# Tuning a minibinder against a YlxR family protein

The target is a bacterial YlxR family protein.

Target sequence: MKTGRKKPGHIPERTCIGCNGKFAKSTLVRFVLTKDENLLADPLQSKPGRGVYLCKKMSCTEQAVKRKRLNRAFRRNLRDEVYNELMKAVKSYE

Starting binder: QDLYNMSIYYRDKNGKYQRAISQKSDVTKKQIEKYVKEFIKNNPDAKDIYVDAEDVYGGGYYEEYYDQ

The predicted pose of the binder on its target:
Amino acid sequence: MKTGRKKPGHIPERTCIGCNGKFAKSTLVRFVLTKDENLLADPLQSKPGRGVYLCKKMSCTEQAVKRKRLNRAFRRNLRDEVYNELMKAVKSYE
Amino acid sequence: QDLYNMSIYYRDKNGKYQRAISQKSDVTKKQIEKYVKEFIKNNPDAKDIYVDAEDVYGGGYYEEYYDQ
Repeated sequence: MKTGRKKPGHIPERTCIGCNGKFAKSTLVRFVLTKDENLLADPLQSKPGRGVYLCKKMSCTEQAVKRKRLNRAFRRNLRDEVYNELMKAVKSYE
Repeated sequence: QDLYNMSIYYRDKNGKYQRAISQKSDVTKKQIEKYVKEFIKNNPDAKDIYVDAEDVYGGGYYEEYYDQ
């Protein structure tokens, strides 16, 4: 056992809803849906409740929008405005 | 009805990050809340308690932090 400095704890993996790859959640962007079905970015990954994860690259977001992946993840038909907000939010992380 | 496969993570009395041994499959949100309360009762020294639950059908994750 290594003594001295404590190691960082285990970081759970998450599946990107764009590419379906599994990655450490610290490398991904999290989004949650409000009760009014509005999208909120969760950059600190601290908001309670149901959320989804995406790679920080726009191609994964484009795939999720094209295939309506938020609808499946949140189990409802989400407005196009929600997908437009997703695109805008991920673009701002570039 | 949403079902999850859940894990509980926490820091022990020495500050070390741990994953609780008792994992639960196919649980509802209400059952998650029940199991977290039981964990807290049985583990009074646990800090930074974190629930990590994957939707059984995929796509989404339920997550929440609890104070003790």

All structures and outcomes here are computed predictions, untested at the bench.

## The fourth strand and the loop before it

What does Y61Q do on the binder's fourth strand?

Prediction: It ties with the starting design in silico, so the start remains the incumbent. Tyrosine packs against target R14 and Y53 and hydrogen-bonds to the backbone of T15 and G51. Glutamine keeps that packing and trades the T15 bond for one to target R30. The pose shifts, and gains elsewhere seem to offset losses.

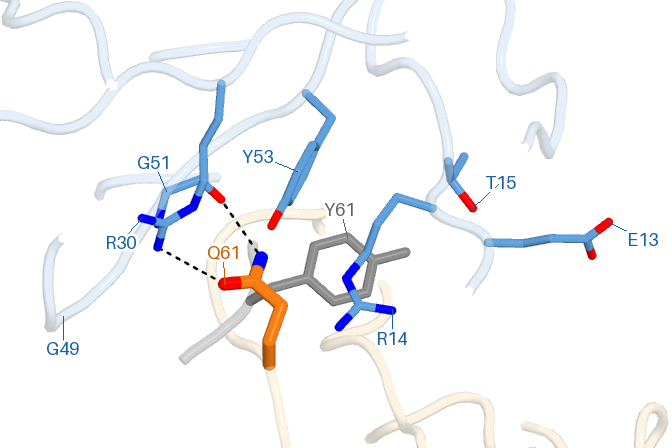
Y61Q near target R14, T15 and Y53, with the old side chain gray, the new one orange and target residues blue. Here and below, any dashes link polar atoms that lie close in one sampled model; some don't hold up in repeat predictions, and the text doesn't count them.

How about S25D with Y62D?

Prediction: The pair underperforms badly in silico, with no reliable binding pose. Binder S25 sits in a loop without lasting target contact, while Y62 rests against target G49. Losing that packing is a plausible cause, but the two mutations cannot be separated.

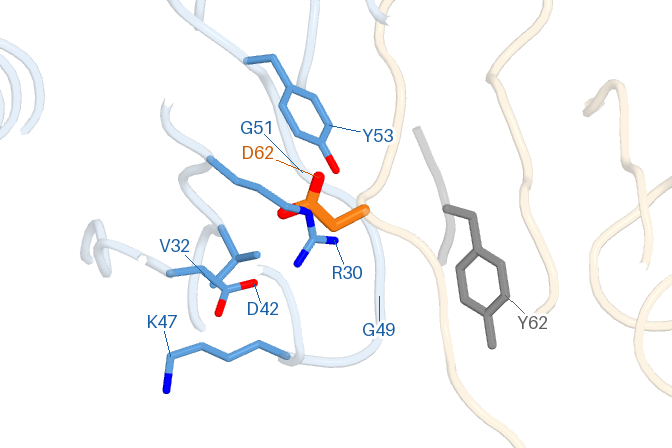
Y62D overlaid on the earlier pose, near target K47 and G49.

What happens with G59D, in the loop before that strand?

Prediction: This candidate outperforms the start in silico and becomes the incumbent. Glycine only grazes target I17, G51, V52 and A73. Aspartate packs against A73 and forms a salt bridge with target R75, probably helping by bringing negative charge to an arginine-rich patch.

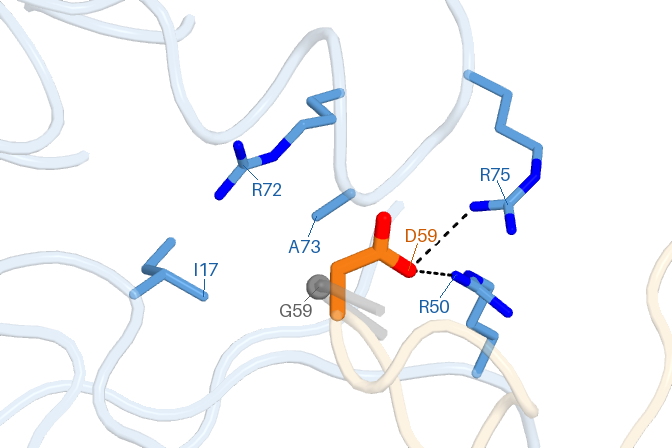
G59D beside target A73 and R75.

How does the binder take K29L plus E63Y?

Prediction: It underperforms by a wide margin in silico, and the pose becomes uncertain. Binder K29, on the first helix, has no steady target contact. E63, on the fourth strand, forms salt bridges with target R14, K25 and R30 and hydrogen-bonds to Y53. Tyrosine removes the charge and adds bulk, making it the likelier culprit.

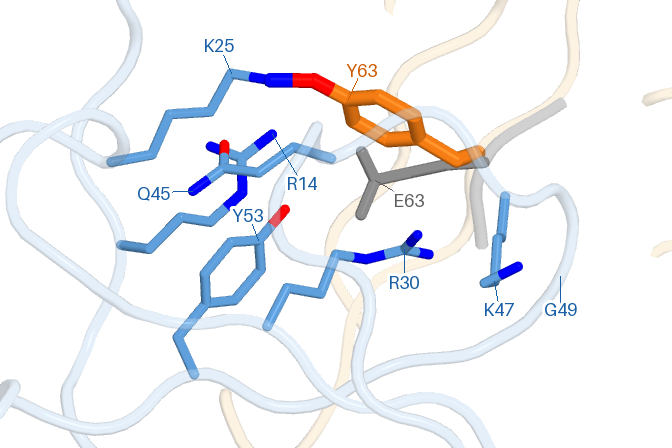
E63Y among target R14, K25 and R30.

And E63Q on its own?

Prediction: It underperforms the incumbent in silico. Glutamine keeps the backbone pairing with target G49, packs on R30 and hydrogen-bonds to the backbone of Q45 and K47. Those contacts apparently fall short of replacing glutamate's salt bridges.

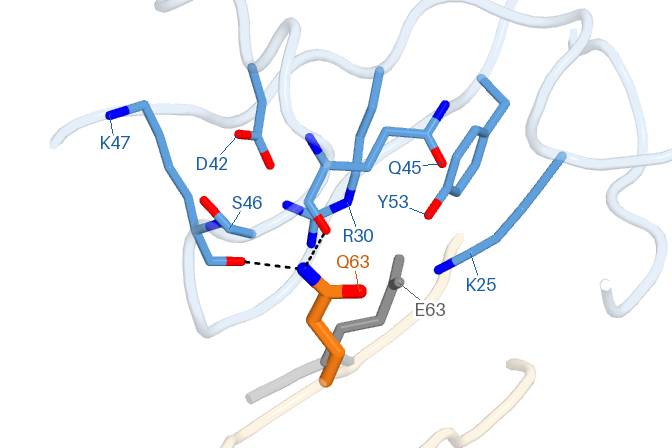
E63Q near target R30, Q45 and K47.

What about Y62Q, one position back?

Prediction: The candidate draws level in silico, and the incumbent stays. Glutamine lies against target G49, as tyrosine does, and also reaches R50. An aromatic ring therefore seems unnecessary here.

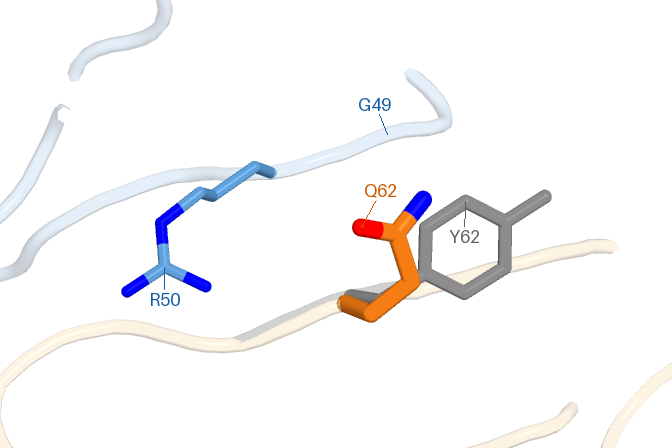
Y62Q beside target G49 and R50.

Where does combining Y62D and E63Y lead?

Prediction: It heavily underperforms in silico, yielding no dependable pose. The mutations replace both the side chain resting on target G49 and the acid engaging R14, K25 and R30. Each has appeared in another unsuccessful pair, so either could be responsible.

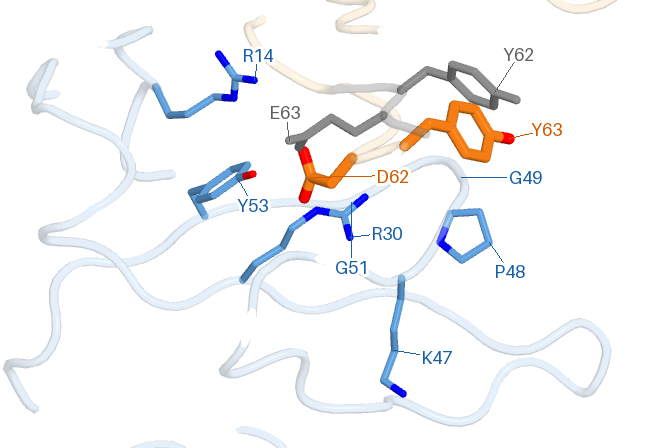
Y62D and E63Y overlaid on the earlier pose, near target R14, R30 and G49.

What does Y61L do?

Prediction: Leucine underperforms sharply in silico, and the binder no longer docks convincingly. Tyrosine and glutamine both combine packing on target R14 and Y53 with a polar tip. Leucine's side chain cannot hydrogen-bond, which suggests that hydrophobic packing alone is insufficient here.

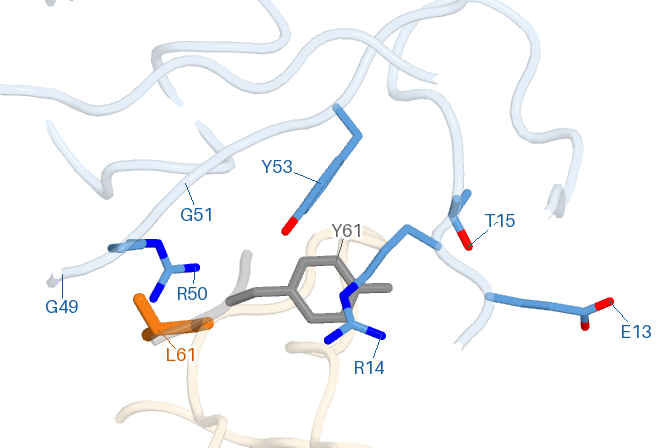
Y61L near target R14, T15 and Y53.

## The N-terminus and the strands along target R50

How does D2F fare alongside E63Q?

Prediction: Together they outperform the incumbent in silico, and both carry forward. Binder D2, in the N-terminal loop, forms salt bridges with target R50 and R75. Phenylalanine instead packs against both and against F74, plausibly because a flat ring suits arginine and aromatic neighbors. Binder Q63 again swaps salt bridges for hydrogen bonds, now including target K25. Since E63Q alone is a setback, the gain points to D2F.

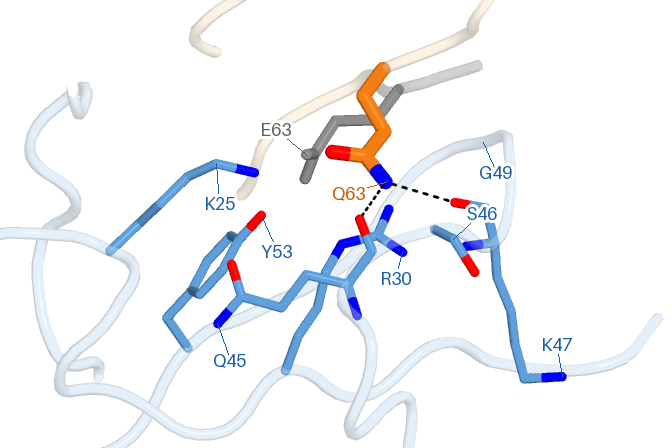
E63Q near target K25, R30, Q45 and K47.

What follows from F2D with Y61P?

Prediction: In silico this underperforms severely, leaving no credible pose. F2D gives up the ring against target F74, but that only recreates the E63Q candidate, which still docks. The further damage thus points to proline, which lacks both tyrosine's side-chain contacts and the backbone NH used in strand pairing, here beside target G51.

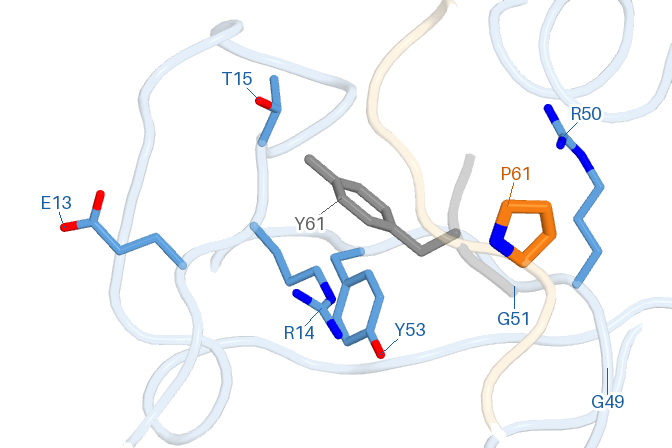
Y61P overlaid on the earlier pose, near target R14, G51 and Y53.

What about Y4S together with Q63V?

Prediction: The candidate greatly underperforms in silico, with its placement unresolved. Binder Y4, on the first strand, hydrogen-bonds to target R50, which serine may be too short to reach. Valine cannot reproduce glutamine's side-chain bonds to target K25, Q45 and K47. Either loss could matter.

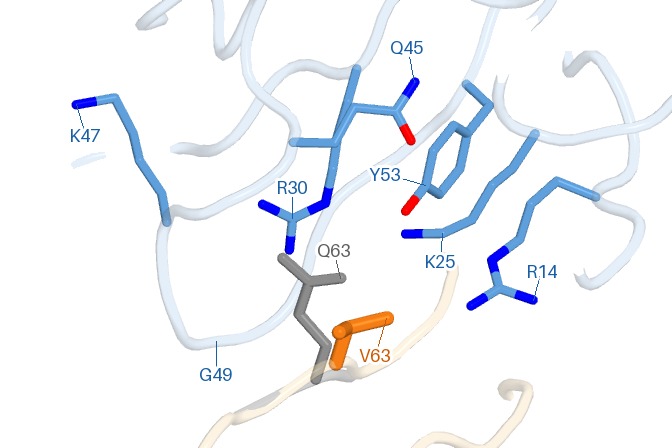
Q63V overlaid on the earlier pose, near target K25, Q45 and K47.

How does F2I compare?

Prediction: Isoleucine underperforms phenylalanine in silico. It still packs against target R50 and R75 but misses F74, and some contacts elsewhere disappear. The ring's reach and flat face probably matter beyond simple hydrophobicity.

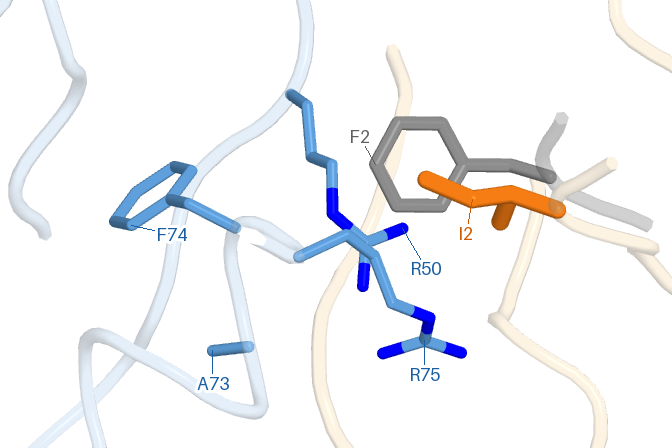
F2I beside target R50, F74 and R75.

What do D55E and Y61M do together?

Prediction: They underperform drastically in silico, and no clear pose emerges. Binder D55, on the third strand, forms salt bridges with target R50 and R75; glutamate keeps the charge but extends it. Methionine lacks tyrosine's hydroxyl near target T15. This echoes Y61L, though neither mutation is isolated.

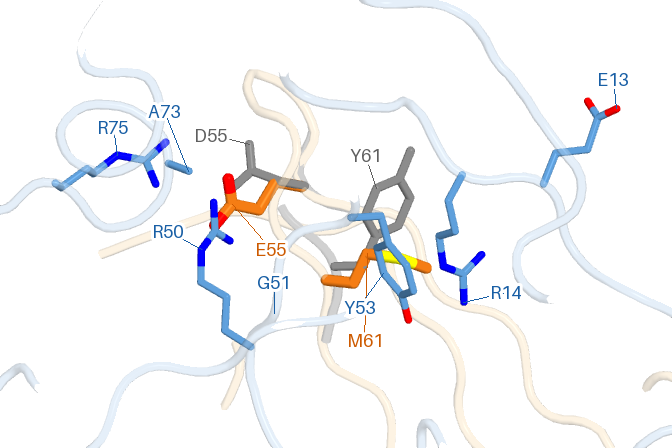
D55E and Y61M overlaid on the earlier pose, near target R14, R50, Y53 and R75.

## The third strand and contacts near the target's N-terminus

What is the effect of D48F, in the loop before the third strand?

Prediction: It underperforms by a long way in silico, without a trustworthy pose. Aspartate packs on target K6 and forms a salt bridge that phenylalanine cannot make. That contact is absent from the starting design, however, so its loss hardly explains so large a drop.

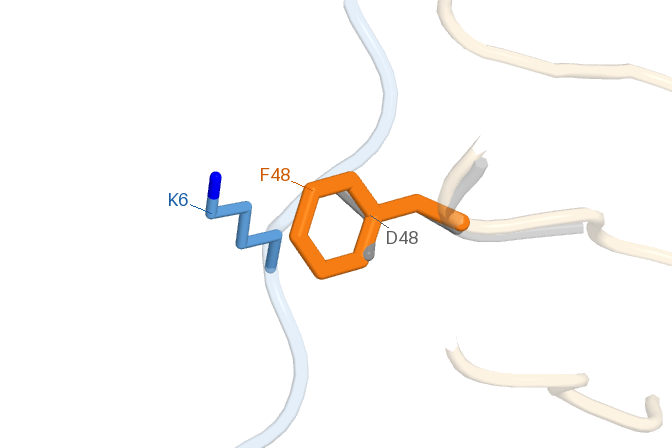
D48F overlaid on the earlier pose, beside target K6.

How does D55S with Y65F turn out?

Prediction: This pair strongly underperforms in silico and fails to settle on the target. Serine removes the charge facing target R50 and R75. Binder Y65, on the fourth strand, packs against target R5 and S46, and phenylalanine removes only its hydroxyl. D55S looks the harsher change, though that is an inference.

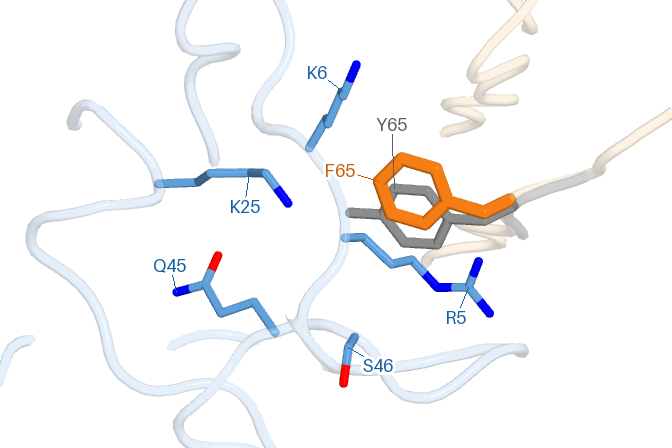
Y65F overlaid on the earlier pose, near target R5 and S46.

And D55W with Y65E?

Prediction: Again the candidate underperforms badly in silico, with no convincing pose. Tryptophan puts a bulky neutral ring where aspartate pairs with the target arginines, while glutamate replaces the ring lying on target R5 and S46. The blame cannot be divided.

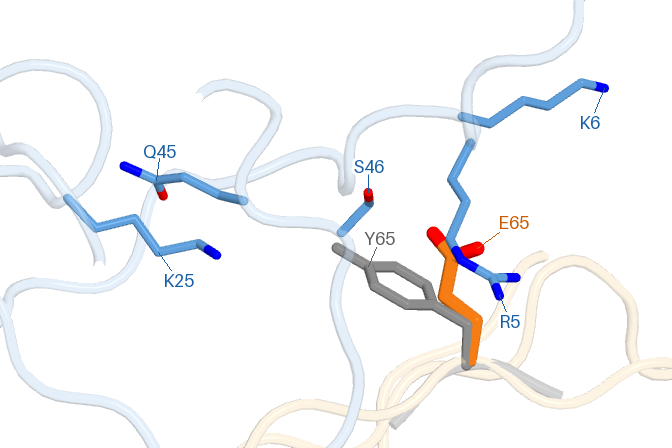
Y65E overlaid on the earlier pose, near target R5 and S46.

What comes of Q31E plus D48Y?

Prediction: The pair outperforms the incumbent in silico and takes its place. Binder position 31, on the first helix, makes no steady target contact before or after. Y48 makes none either, giving up the salt bridge to target K6. The contacts explain neither the gain nor the contrast with D48F, and neither mutation can claim sole credit.

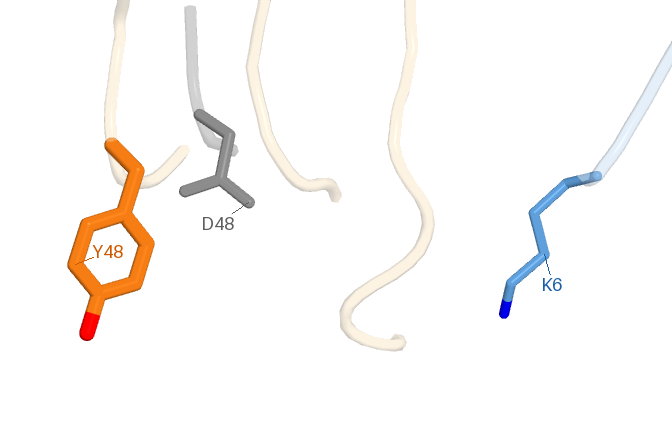
D48Y near target K6.

## The strand pairing at target G49

What does Y62E do?

Prediction: Glutamate underperforms dramatically in silico, leaving the pose in doubt. It replaces the tyrosine resting on target G49. Similarly sized glutamine is tolerated in an earlier incumbent, and both Y62D pairs fare poorly, so negative charge seems unwelcome here despite the basic target.

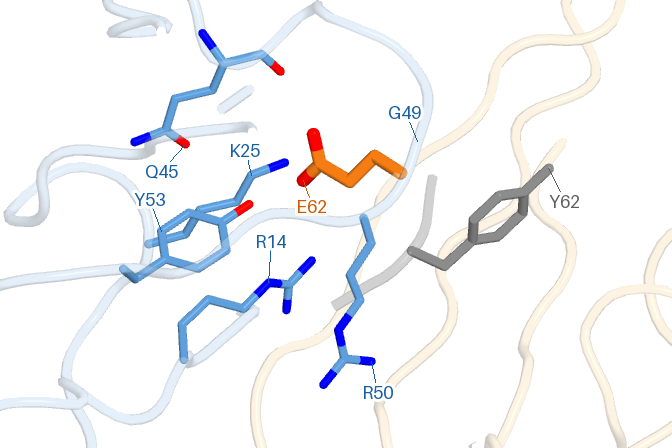
Y62E overlaid on the earlier pose, near target G49 and R50.

How about Q63D?

Prediction: It underperforms the incumbent by a large margin in silico. Aspartate keeps the pairing with target G49, forms salt bridges with R14 and R30 and hydrogen-bonds to Y53, but loses glutamine's bonds to the Q45 and K47 backbone. Since glutamate works here, the shorter side chain is a likelier problem than the charge.

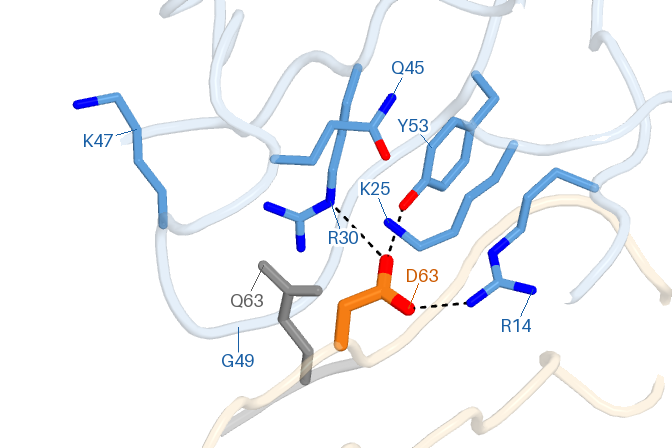
Q63D near target R14, R30 and Y53.

## What the target asks of a binder

The best design carries D2F, Q31E, D48Y, G59D and E63Q. It far outperforms the start in silico, and its interface is predicted with confidence.

Final binder: QFLYNMSIYYRDKNGKYQRAISQKSDVTKKEIEKYVKEFIKNNPDAKYIYVDAEDVYGDGYYQEYYDQ

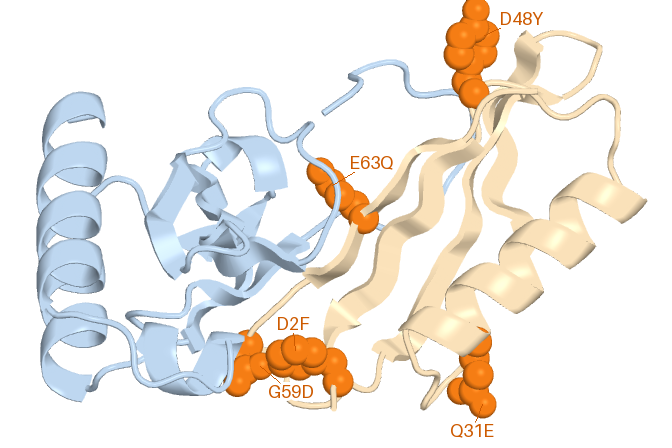
The final complex, with the target pale blue, the binder pale orange and side chains that differ from the start as orange spheres.

The predictions favor a binder whose fourth strand pairs with the target backbone at G49 and G51. Binder position 61 suits a side chain that both packs and hydrogen-bonds, such as tyrosine or glutamine. Position 62 accepts the same two. Position 63 suits a long polar residue, with glutamate ahead of glutamine in the direct comparison.

Around target R50, A73, F74 and R75, the predictions favor an aromatic ring at binder position 2 and aspartate at 59, which pairs with R50 in the final model. Binder Y4, D55 and Y65 are worth keeping, though they are only ever changed alongside another residue. Binder D52 and E54 add modelled salt bridges to target R14 and K22.

The predictions disfavor nonpolar residues or proline at binder position 61, acids at 62, aspartate at 63 and phenylalanine at 48. Even on this positively charged target, an acid appears to help only where its position and reach fit.